Designing a minibinder against a DUF943 family protein

The target is a DUF943 family protein from Enterobacterales, possibly just one domain of it. Its binding site spans helices, strands and loops, mixing charged and nonpolar side chains.

Target sequence: MLLAFLMSMLAFWWSLRSVEIVAVHHKNEFSAVLVHHFPITDKGKIDWWIKNKDRLKNEYKIPNPASDGFFSITFWDFGDGYKEAGKYDRRCFDDMPTKKKCIEKTRNLLCQMKEMVIHHL

The starting design, a 75-residue minibinder: DIQKIAKKYAAEVFYFIDPDADDDDEEVQRETFEIIMKVALLVAEEYGLEDNFEEILMYLNYYVNSYRYNYYYYQ

This is the structural model for those sequences.
């Protein structure tokens, strides 16, 4: 009983791990957010975005909408970290000065909006 | 249920977009988003869910882009 309770408590605490933002890469209205522990369910991903969009604006200065209000944010799984470009299909970030500036293309969420659409009145 | 409605119409939206277009391409993303937004407006009106437009748009966008991302691996 005690061991089963401890294992259940450890599993519960493991499941409560928060989303970790490792890095943000900007390119005009297109942002890439590198994360660990992103929610795996459809609803969980959308709920996380809704709950955290103000924090992302305040702490990371995203989104950066275009003049027409459009923005796009892609949440990539960071995985094993930055790698070199190669024969594999990887997402590379030109704002990095090193050869290891790419990630595996494991996408958690593509979030797109137009500010004028969500607003009003 | 808004999530279920959005999932239904995302399959129809996916039918009308180019499944081979690179969804990392900025122009492709903008073009696809405009279609998704128009469909979300129509769905909100049809179901009387205009107050829930943002949620419909978010789920529709999520499913359409998920279908495009997965098409490469499952076709």

The binder meets the target mainly through its second and third helices. All structures and binding outcomes here are computational predictions, and none has been measured in a laboratory. Each mutant is built on, and compared with, the parent, meaning the best design so far. Changes are always in the binder.

What does Glu26→Ile + Arg30→Gln + Glu34→Asp + Tyr59→Arg do? Glu26 pairs with target Lys27, Arg30 with target Glu29 and Asp68, and Glu34 with target Lys114, while Tyr59 rests on target Lys43 and Ile46. The mutant ranks far worse, and no reliable complex emerges. Disturbing so many salt bridges together is a plausible cause, though no single change can be blamed.

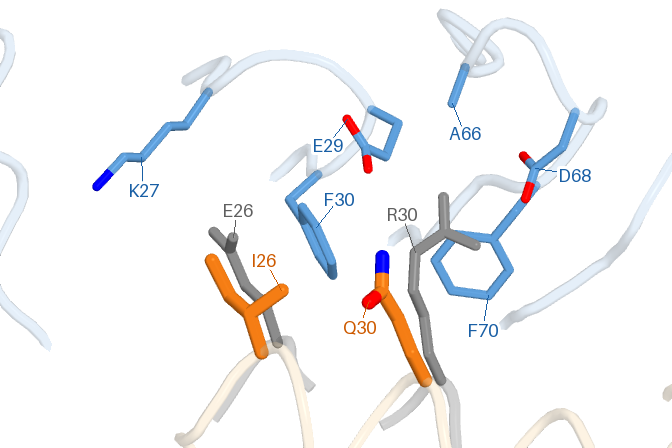
Arg30→Gln and Glu26→Ile near target Lys27, Glu29, Phe30 and Asp68, with old side chains gray, new ones orange and target residues blue. Only one of the repeated predictions is pictured each time, with dashes for its possible hydrogen bonds; some don't hold up in repeat predictions, and the text doesn't count them.

How does Gln29→His fare? This second-helix glutamine lies against target Phe30 and Leu110 and hydrogen-bonds to Ser72 and Gln112. The change is predicted to be harmless but no help, so the parent stays. Histidine keeps only the Leu110 contact, suggesting that those hydrogen bonds add little overall.

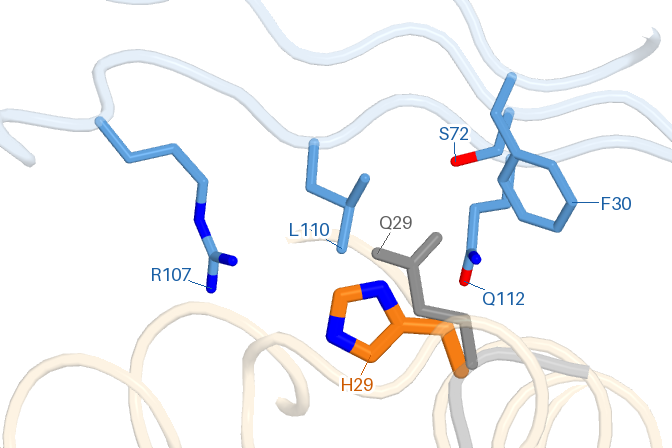
Gln29→His with target Phe30, Ser72, Leu110 and Gln112.

What about Gln29→Trp + Glu34→Lys + Phe53→Leu + Glu54→Gln? Besides Gln29's contacts, this involves Phe53's packing on target Val117 and the salt bridges from Glu34 and Glu54 to target Lys114 and Lys53. The result is a large predicted loss. Trp29 lies against target Leu110 and Gln112, but both bridges and the Val117 contact disappear. Removing acids that face lysines probably contributes.

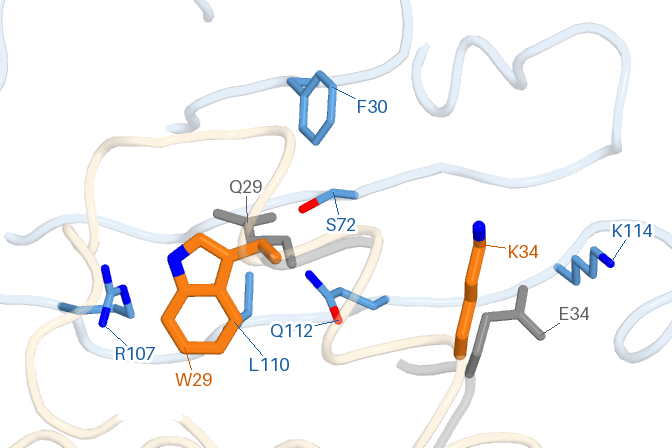
Gln29→Trp and Glu34→Lys with target Phe30, Leu110, Gln112 and Lys114.

What follows from Arg30→Val + Met37→Ile? Arg30 lies on target Phe70 while bridging to Glu29 and Asp68, and Met37 covers target Lys114 and Val117. The calculation disfavors this mutant. The binder adopts a different pose, in which neither new residue holds a contact. These shorter, branched side chains may lack the reach of the originals, and valine cannot pair with an acid.

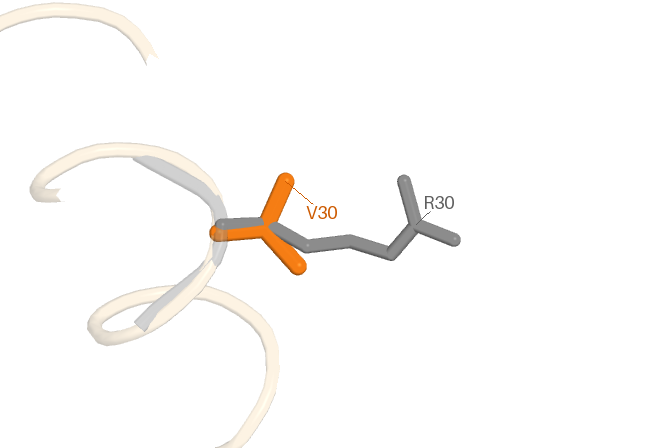
Arg30→Val with the parent overlaid on the mutant's pose, and no target residue near enough to draw.

How does Gln29→Tyr + Glu54→Tyr + Tyr62→Ser + Ser66→Tyr compare? Gln29 sits by target Phe30, Glu54 pairs with target Lys53, and Ser66 just brushes target Arg107. Tyr62 hydrogen-bonds to target Asp42 and lies against Lys45, Ile46 and Leu109. The mutant ranks far worse and yields no dependable pose. Lost packing, a lost charge pair or crowding by the new rings could each be responsible.

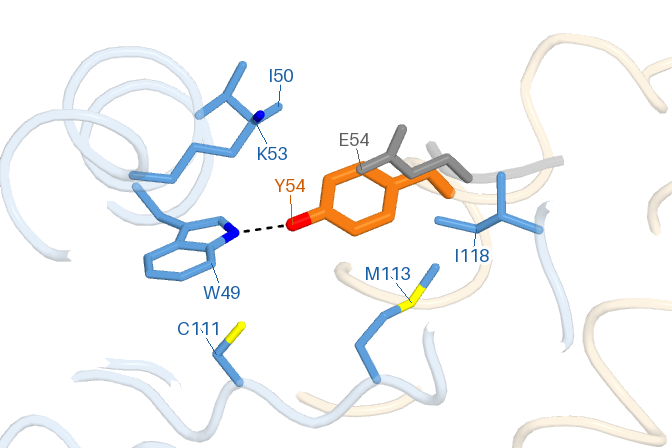
Glu54→Tyr with target Trp49, Ile50, Lys53, Met113 and Ile118.

What is the effect of Gln29→Leu + Asn65→Tyr? Both original residues touch target Leu110, and Asn65, in the third helix, also makes a backbone hydrogen bond with target Arg107. This mutant is predicted to bind more tightly and becomes the parent. Leu29 meets target Phe30 and Tyr65 meets Leu110, although hydrogen bonds are lost, including binder Tyr62's to target Asp42. Nonpolar side chains may suit this greasy patch, but the credit belongs to the pair.

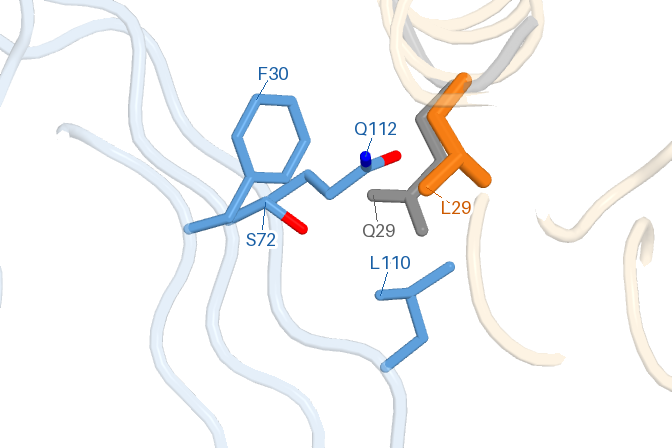
Gln29→Leu with target Phe30, Ser72, Leu110 and Gln112.

Does Tyr69→Arg matter? In this parent, Tyr69, late in the third helix, has no lasting contact with the target. The ranking is about the same, and the parent stays. The arginine only grazes target Arg107, so little seems to be at stake in this arrangement.

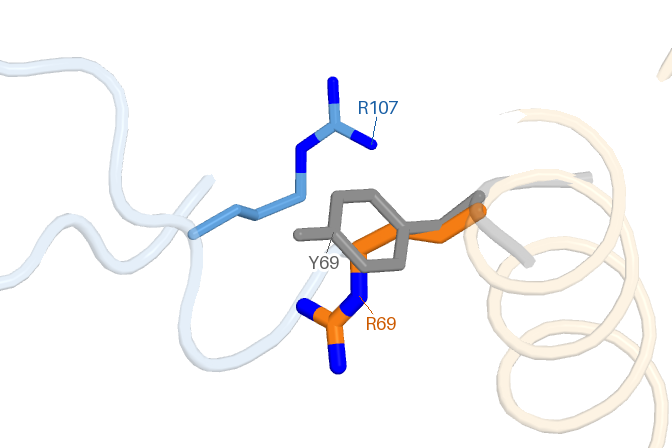
Tyr69→Arg beside target Arg107.

What happens with Asp24→Asn? This loop aspartate forms a salt bridge with target Lys105. The change is predicted to be neutral and is not kept. Asparagine scarcely reaches the lysine, while binder Asn61 gains a hydrogen bond to target Gln112. The two effects may cancel, or this loop bridge may be worth little.

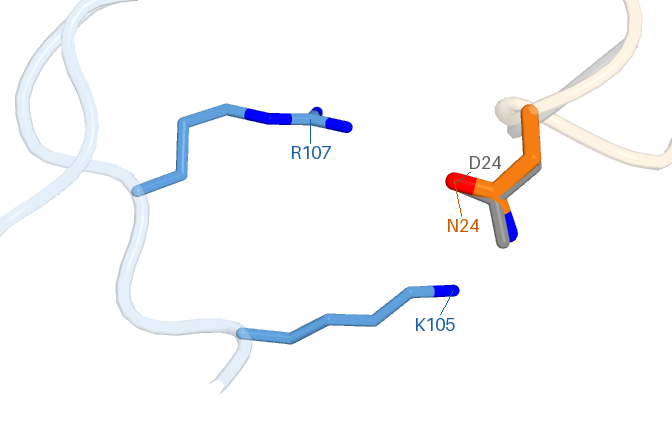
Asp24→Asn with target Lys105 and Arg107.

And Ser66→Glu? In the parent, this third-helix serine makes no stable contact with the target. There is no appreciable predicted gain or loss, so serine remains. The glutamate finds no partner either, which likely explains the result, and a new bridge from binder Asp23 to target Arg107 brings no evident benefit.

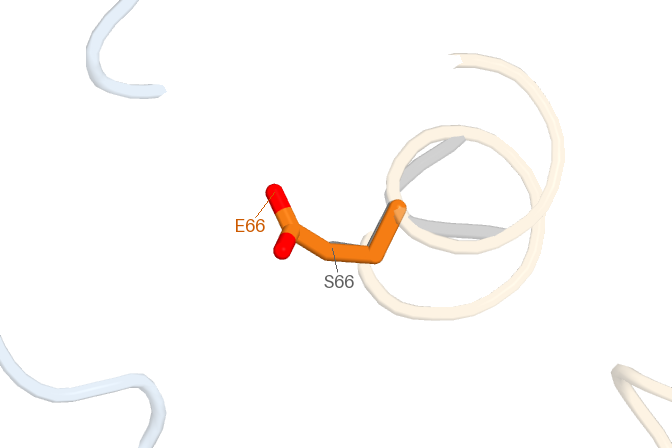
Ser66→Glu, with no target residue near enough to draw.

What comes of Met58→Leu + Tyr65→Asn? Met58, in the third helix, nestles among target Ile46, Trp49, Leu109 and Cys111, and Tyr65 lies on target Leu110. The mutant ranks level with the parent, which stays. Leu58 contacts target Ile46, Trp49, Ile50 and Met113, and Asn65 still touches Leu110. Either both changes are neutral or they offset each other.

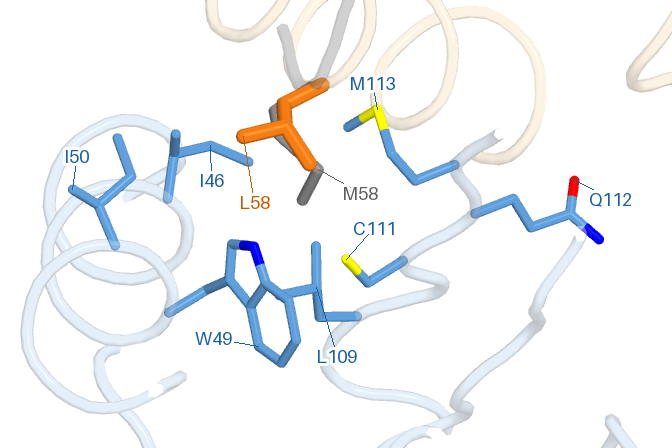
Met58→Leu with target Ile46, Trp49, Ile50, Leu109, Cys111 and Met113.

How does Leu41→Trp + Tyr63→Ala rank? Leu41 lightly touches target Val117 and Leu121, while Tyr63 packs against and hydrogen-bonds to target Asp42. The mutant ranks worse. Neither replacement engages the target. Binder Tyr62 regains its bond to Asp42, but Glu54 loses its bridge to target Lys53 and Met58 slips off Trp49. Either the missing tyrosine or the bulky tryptophan could be unsettling the third helix.

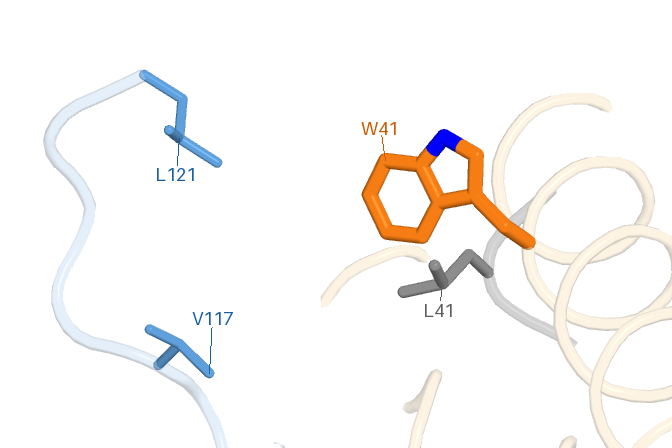
Leu41→Trp with target Val117 and Leu121.

What does Tyr62→Asp do? In this parent, the ring lies against target Asp42 and Lys45. The mutant is predicted to bind more weakly. The aspartate touches target Leu109 but puts a negative charge beside Asp42, and binder Tyr63 loses its hydrogen bond to that residue. Repulsion and the loss of the ring's broad surface are the likely reasons.

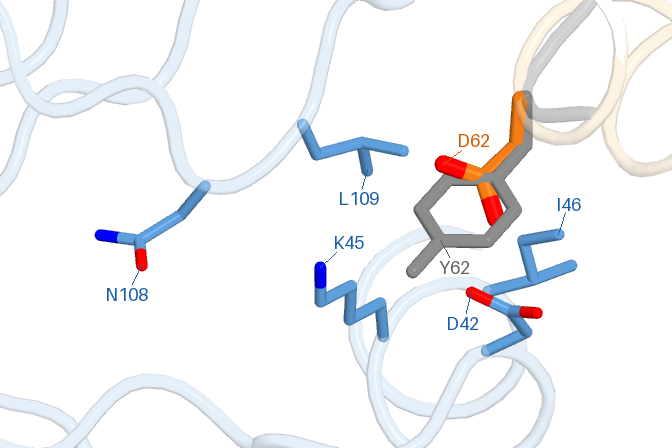
Tyr62→Asp with target Asp42, Lys45, Ile46 and Leu109.

What about Met58→Leu alone? The methionine again starts among target Ile46, Trp49, Leu109 and Cys111. The calculation favors this mutant, which becomes the parent. Leucine keeps the first two partners and trades the others for Ile50 and Met113, while binder Asn61 gains a hydrogen bond to target Gln112. A less flexible hydrophobic side chain probably fits this patch better. The earlier tie now suggests that Tyr65→Asn offset this benefit.

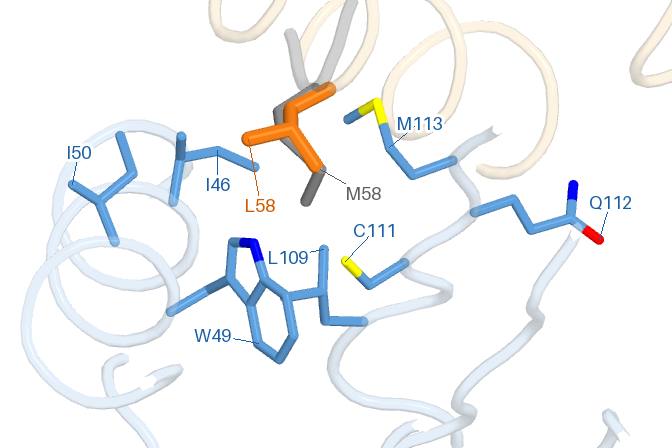
Met58→Leu with target Ile46, Trp49, Ile50 and Met113.

How does Asp1→Ser + Asp23→Pro + Lys38→Ala + Tyr65→Asn turn out? Of these residues, only Tyr65 steadily touches the target, at Leu110. The result is a predicted gain, and this becomes the parent. Asn65 keeps that contact and the other three still make none. Binder Asp24 and Tyr69 now engage target Arg107, and Asp24 no longer sits close to the like-charged target Asp89. Proline may reshape the loop, but no change is isolated, and Tyr65→Asn has shown no benefit before.

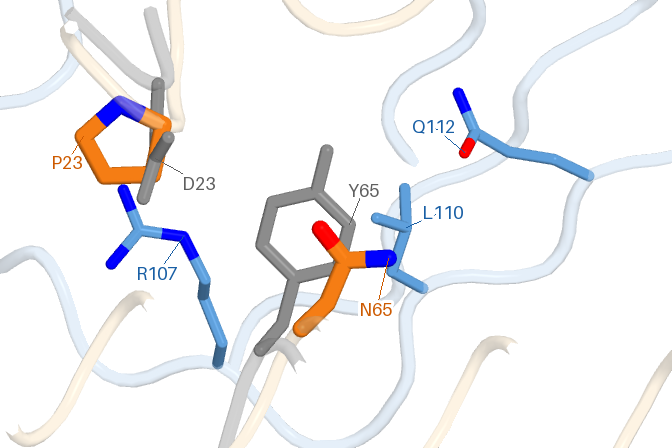
Tyr65→Asn and Asp23→Pro with target Arg107, Leu110 and Gln112.

What is the effect of Tyr59→Leu + Tyr63→Lys + Tyr69→Glu + Tyr73→Asn? Tyr59 covers target Lys43 and Ile46, Tyr63 bonds to target Asp42, Tyr69 lies on target Arg107, and Tyr73 skims target Asp89 and Lys105. The mutant ranks far worse. Lys63 and Glu69 form salt bridges with Asp42 and Arg107, but Leu59 retains only Ile46, Asn73 holds no steady contact, and binder Asn61 loses its bond to the target's Leu110 backbone. The new charge pairs apparently cannot replace what the rings provide together.

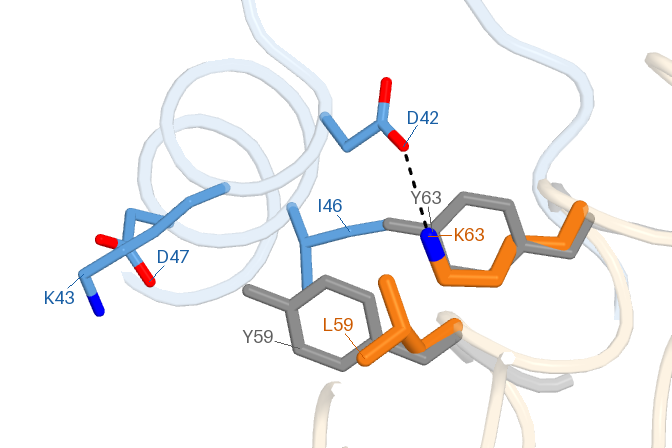
Tyr59→Leu and Tyr63→Lys with target Asp42, Lys43, Ile46 and Asp47.

What does Tyr69→Arg do in the current parent? Here the tyrosine rests on target Arg107. The change is predicted to be harmful. The new arginine also lies against Arg107, bringing like charges together. A change that was neutral earlier probably carries a cost now because this position sits closer to the target.

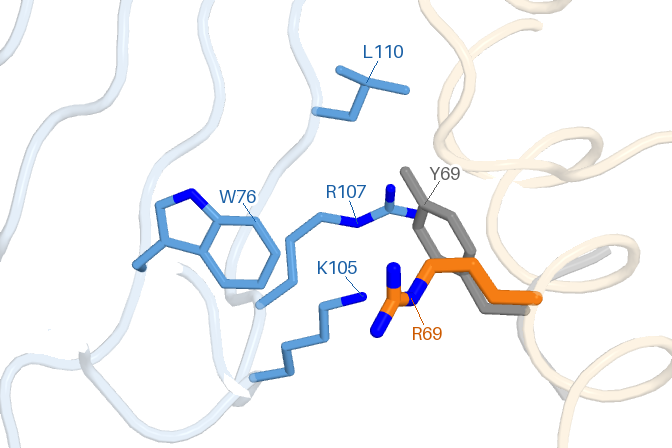
Tyr69→Arg with target Trp76, Lys105, Arg107 and Leu110.

How does Leu29→His + Phe33→Gln fare? Leu29 touches target Phe30, and Phe33 is set among target Phe70, Gln112, Met113 and Lys114. The predicted loss is large. The pose shifts, and neither new residue keeps hold of the target. Histidine at 29 was tolerated in the starting design, so losing the Phe33 ring is the likelier cause, though that change is not tested alone.

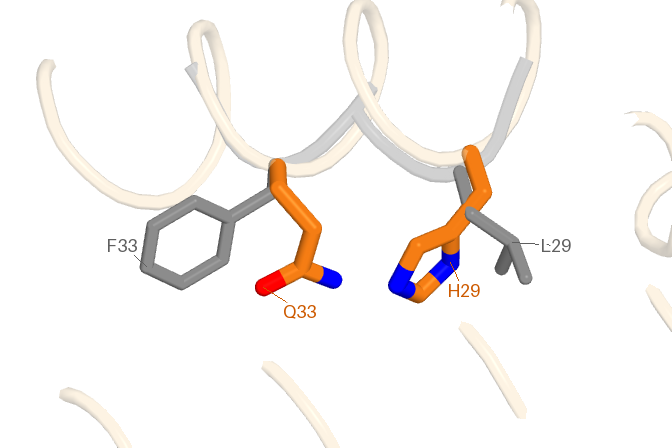
Phe33→Gln and Leu29→His with the parent overlaid on the mutant's pose, and no target residue near enough to draw.

The best design overall carries Asp1→Ser + Asp23→Pro + Gln29→Leu + Lys38→Ala + Met58→Leu, with position 65 back to asparagine. It ranks far better than the start, and its interface is predicted with confidence.

Its sequence: SIQKIAKKYAAEVFYFIDPDADPDDEEVLRETFEIIMAVALLVAEEYGLEDNFEEILLYLNYYVNSYRYNYYYYQ

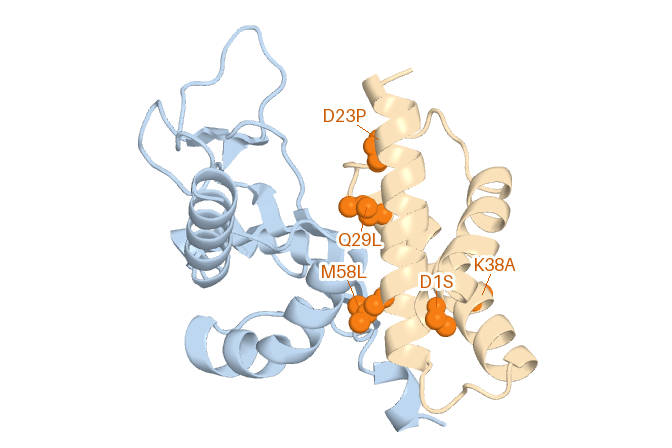
The final complex, with the target pale blue, the binder pale orange and side chains that differ from the start as orange spheres.

For this target, the predictions favor a nonpolar center edged with tyrosines and matched charges. Binder position 58 does better with leucine than methionine against target Ile46, Trp49, Ile50 and Met113, the only gain traced to a single change. The best design also places Leu29 on target Phe30, Phe33 beside target Phe70, and Leu57 on target Met113, while Asn61 hydrogen-bonds to the target's Leu110 backbone. Tyrosines at 59, 62 and 63 cover the target helix around Asp42 and Ile46, and Tyr69 lies on target Arg107.

The favored designs keep binder Glu26, Glu34 and Glu54 opposite target Lys27, Lys114 and Lys53, and binder Arg30 opposite target Glu29 and Asp68, although these pairs are tested only alongside other changes. Positions 24 and 66 appear more forgiving. The calculations argue against an acid at 62 beside target Asp42, an arginine at 69 pressed against target Arg107, and replacing several of the aromatic contacts or salt bridges at once.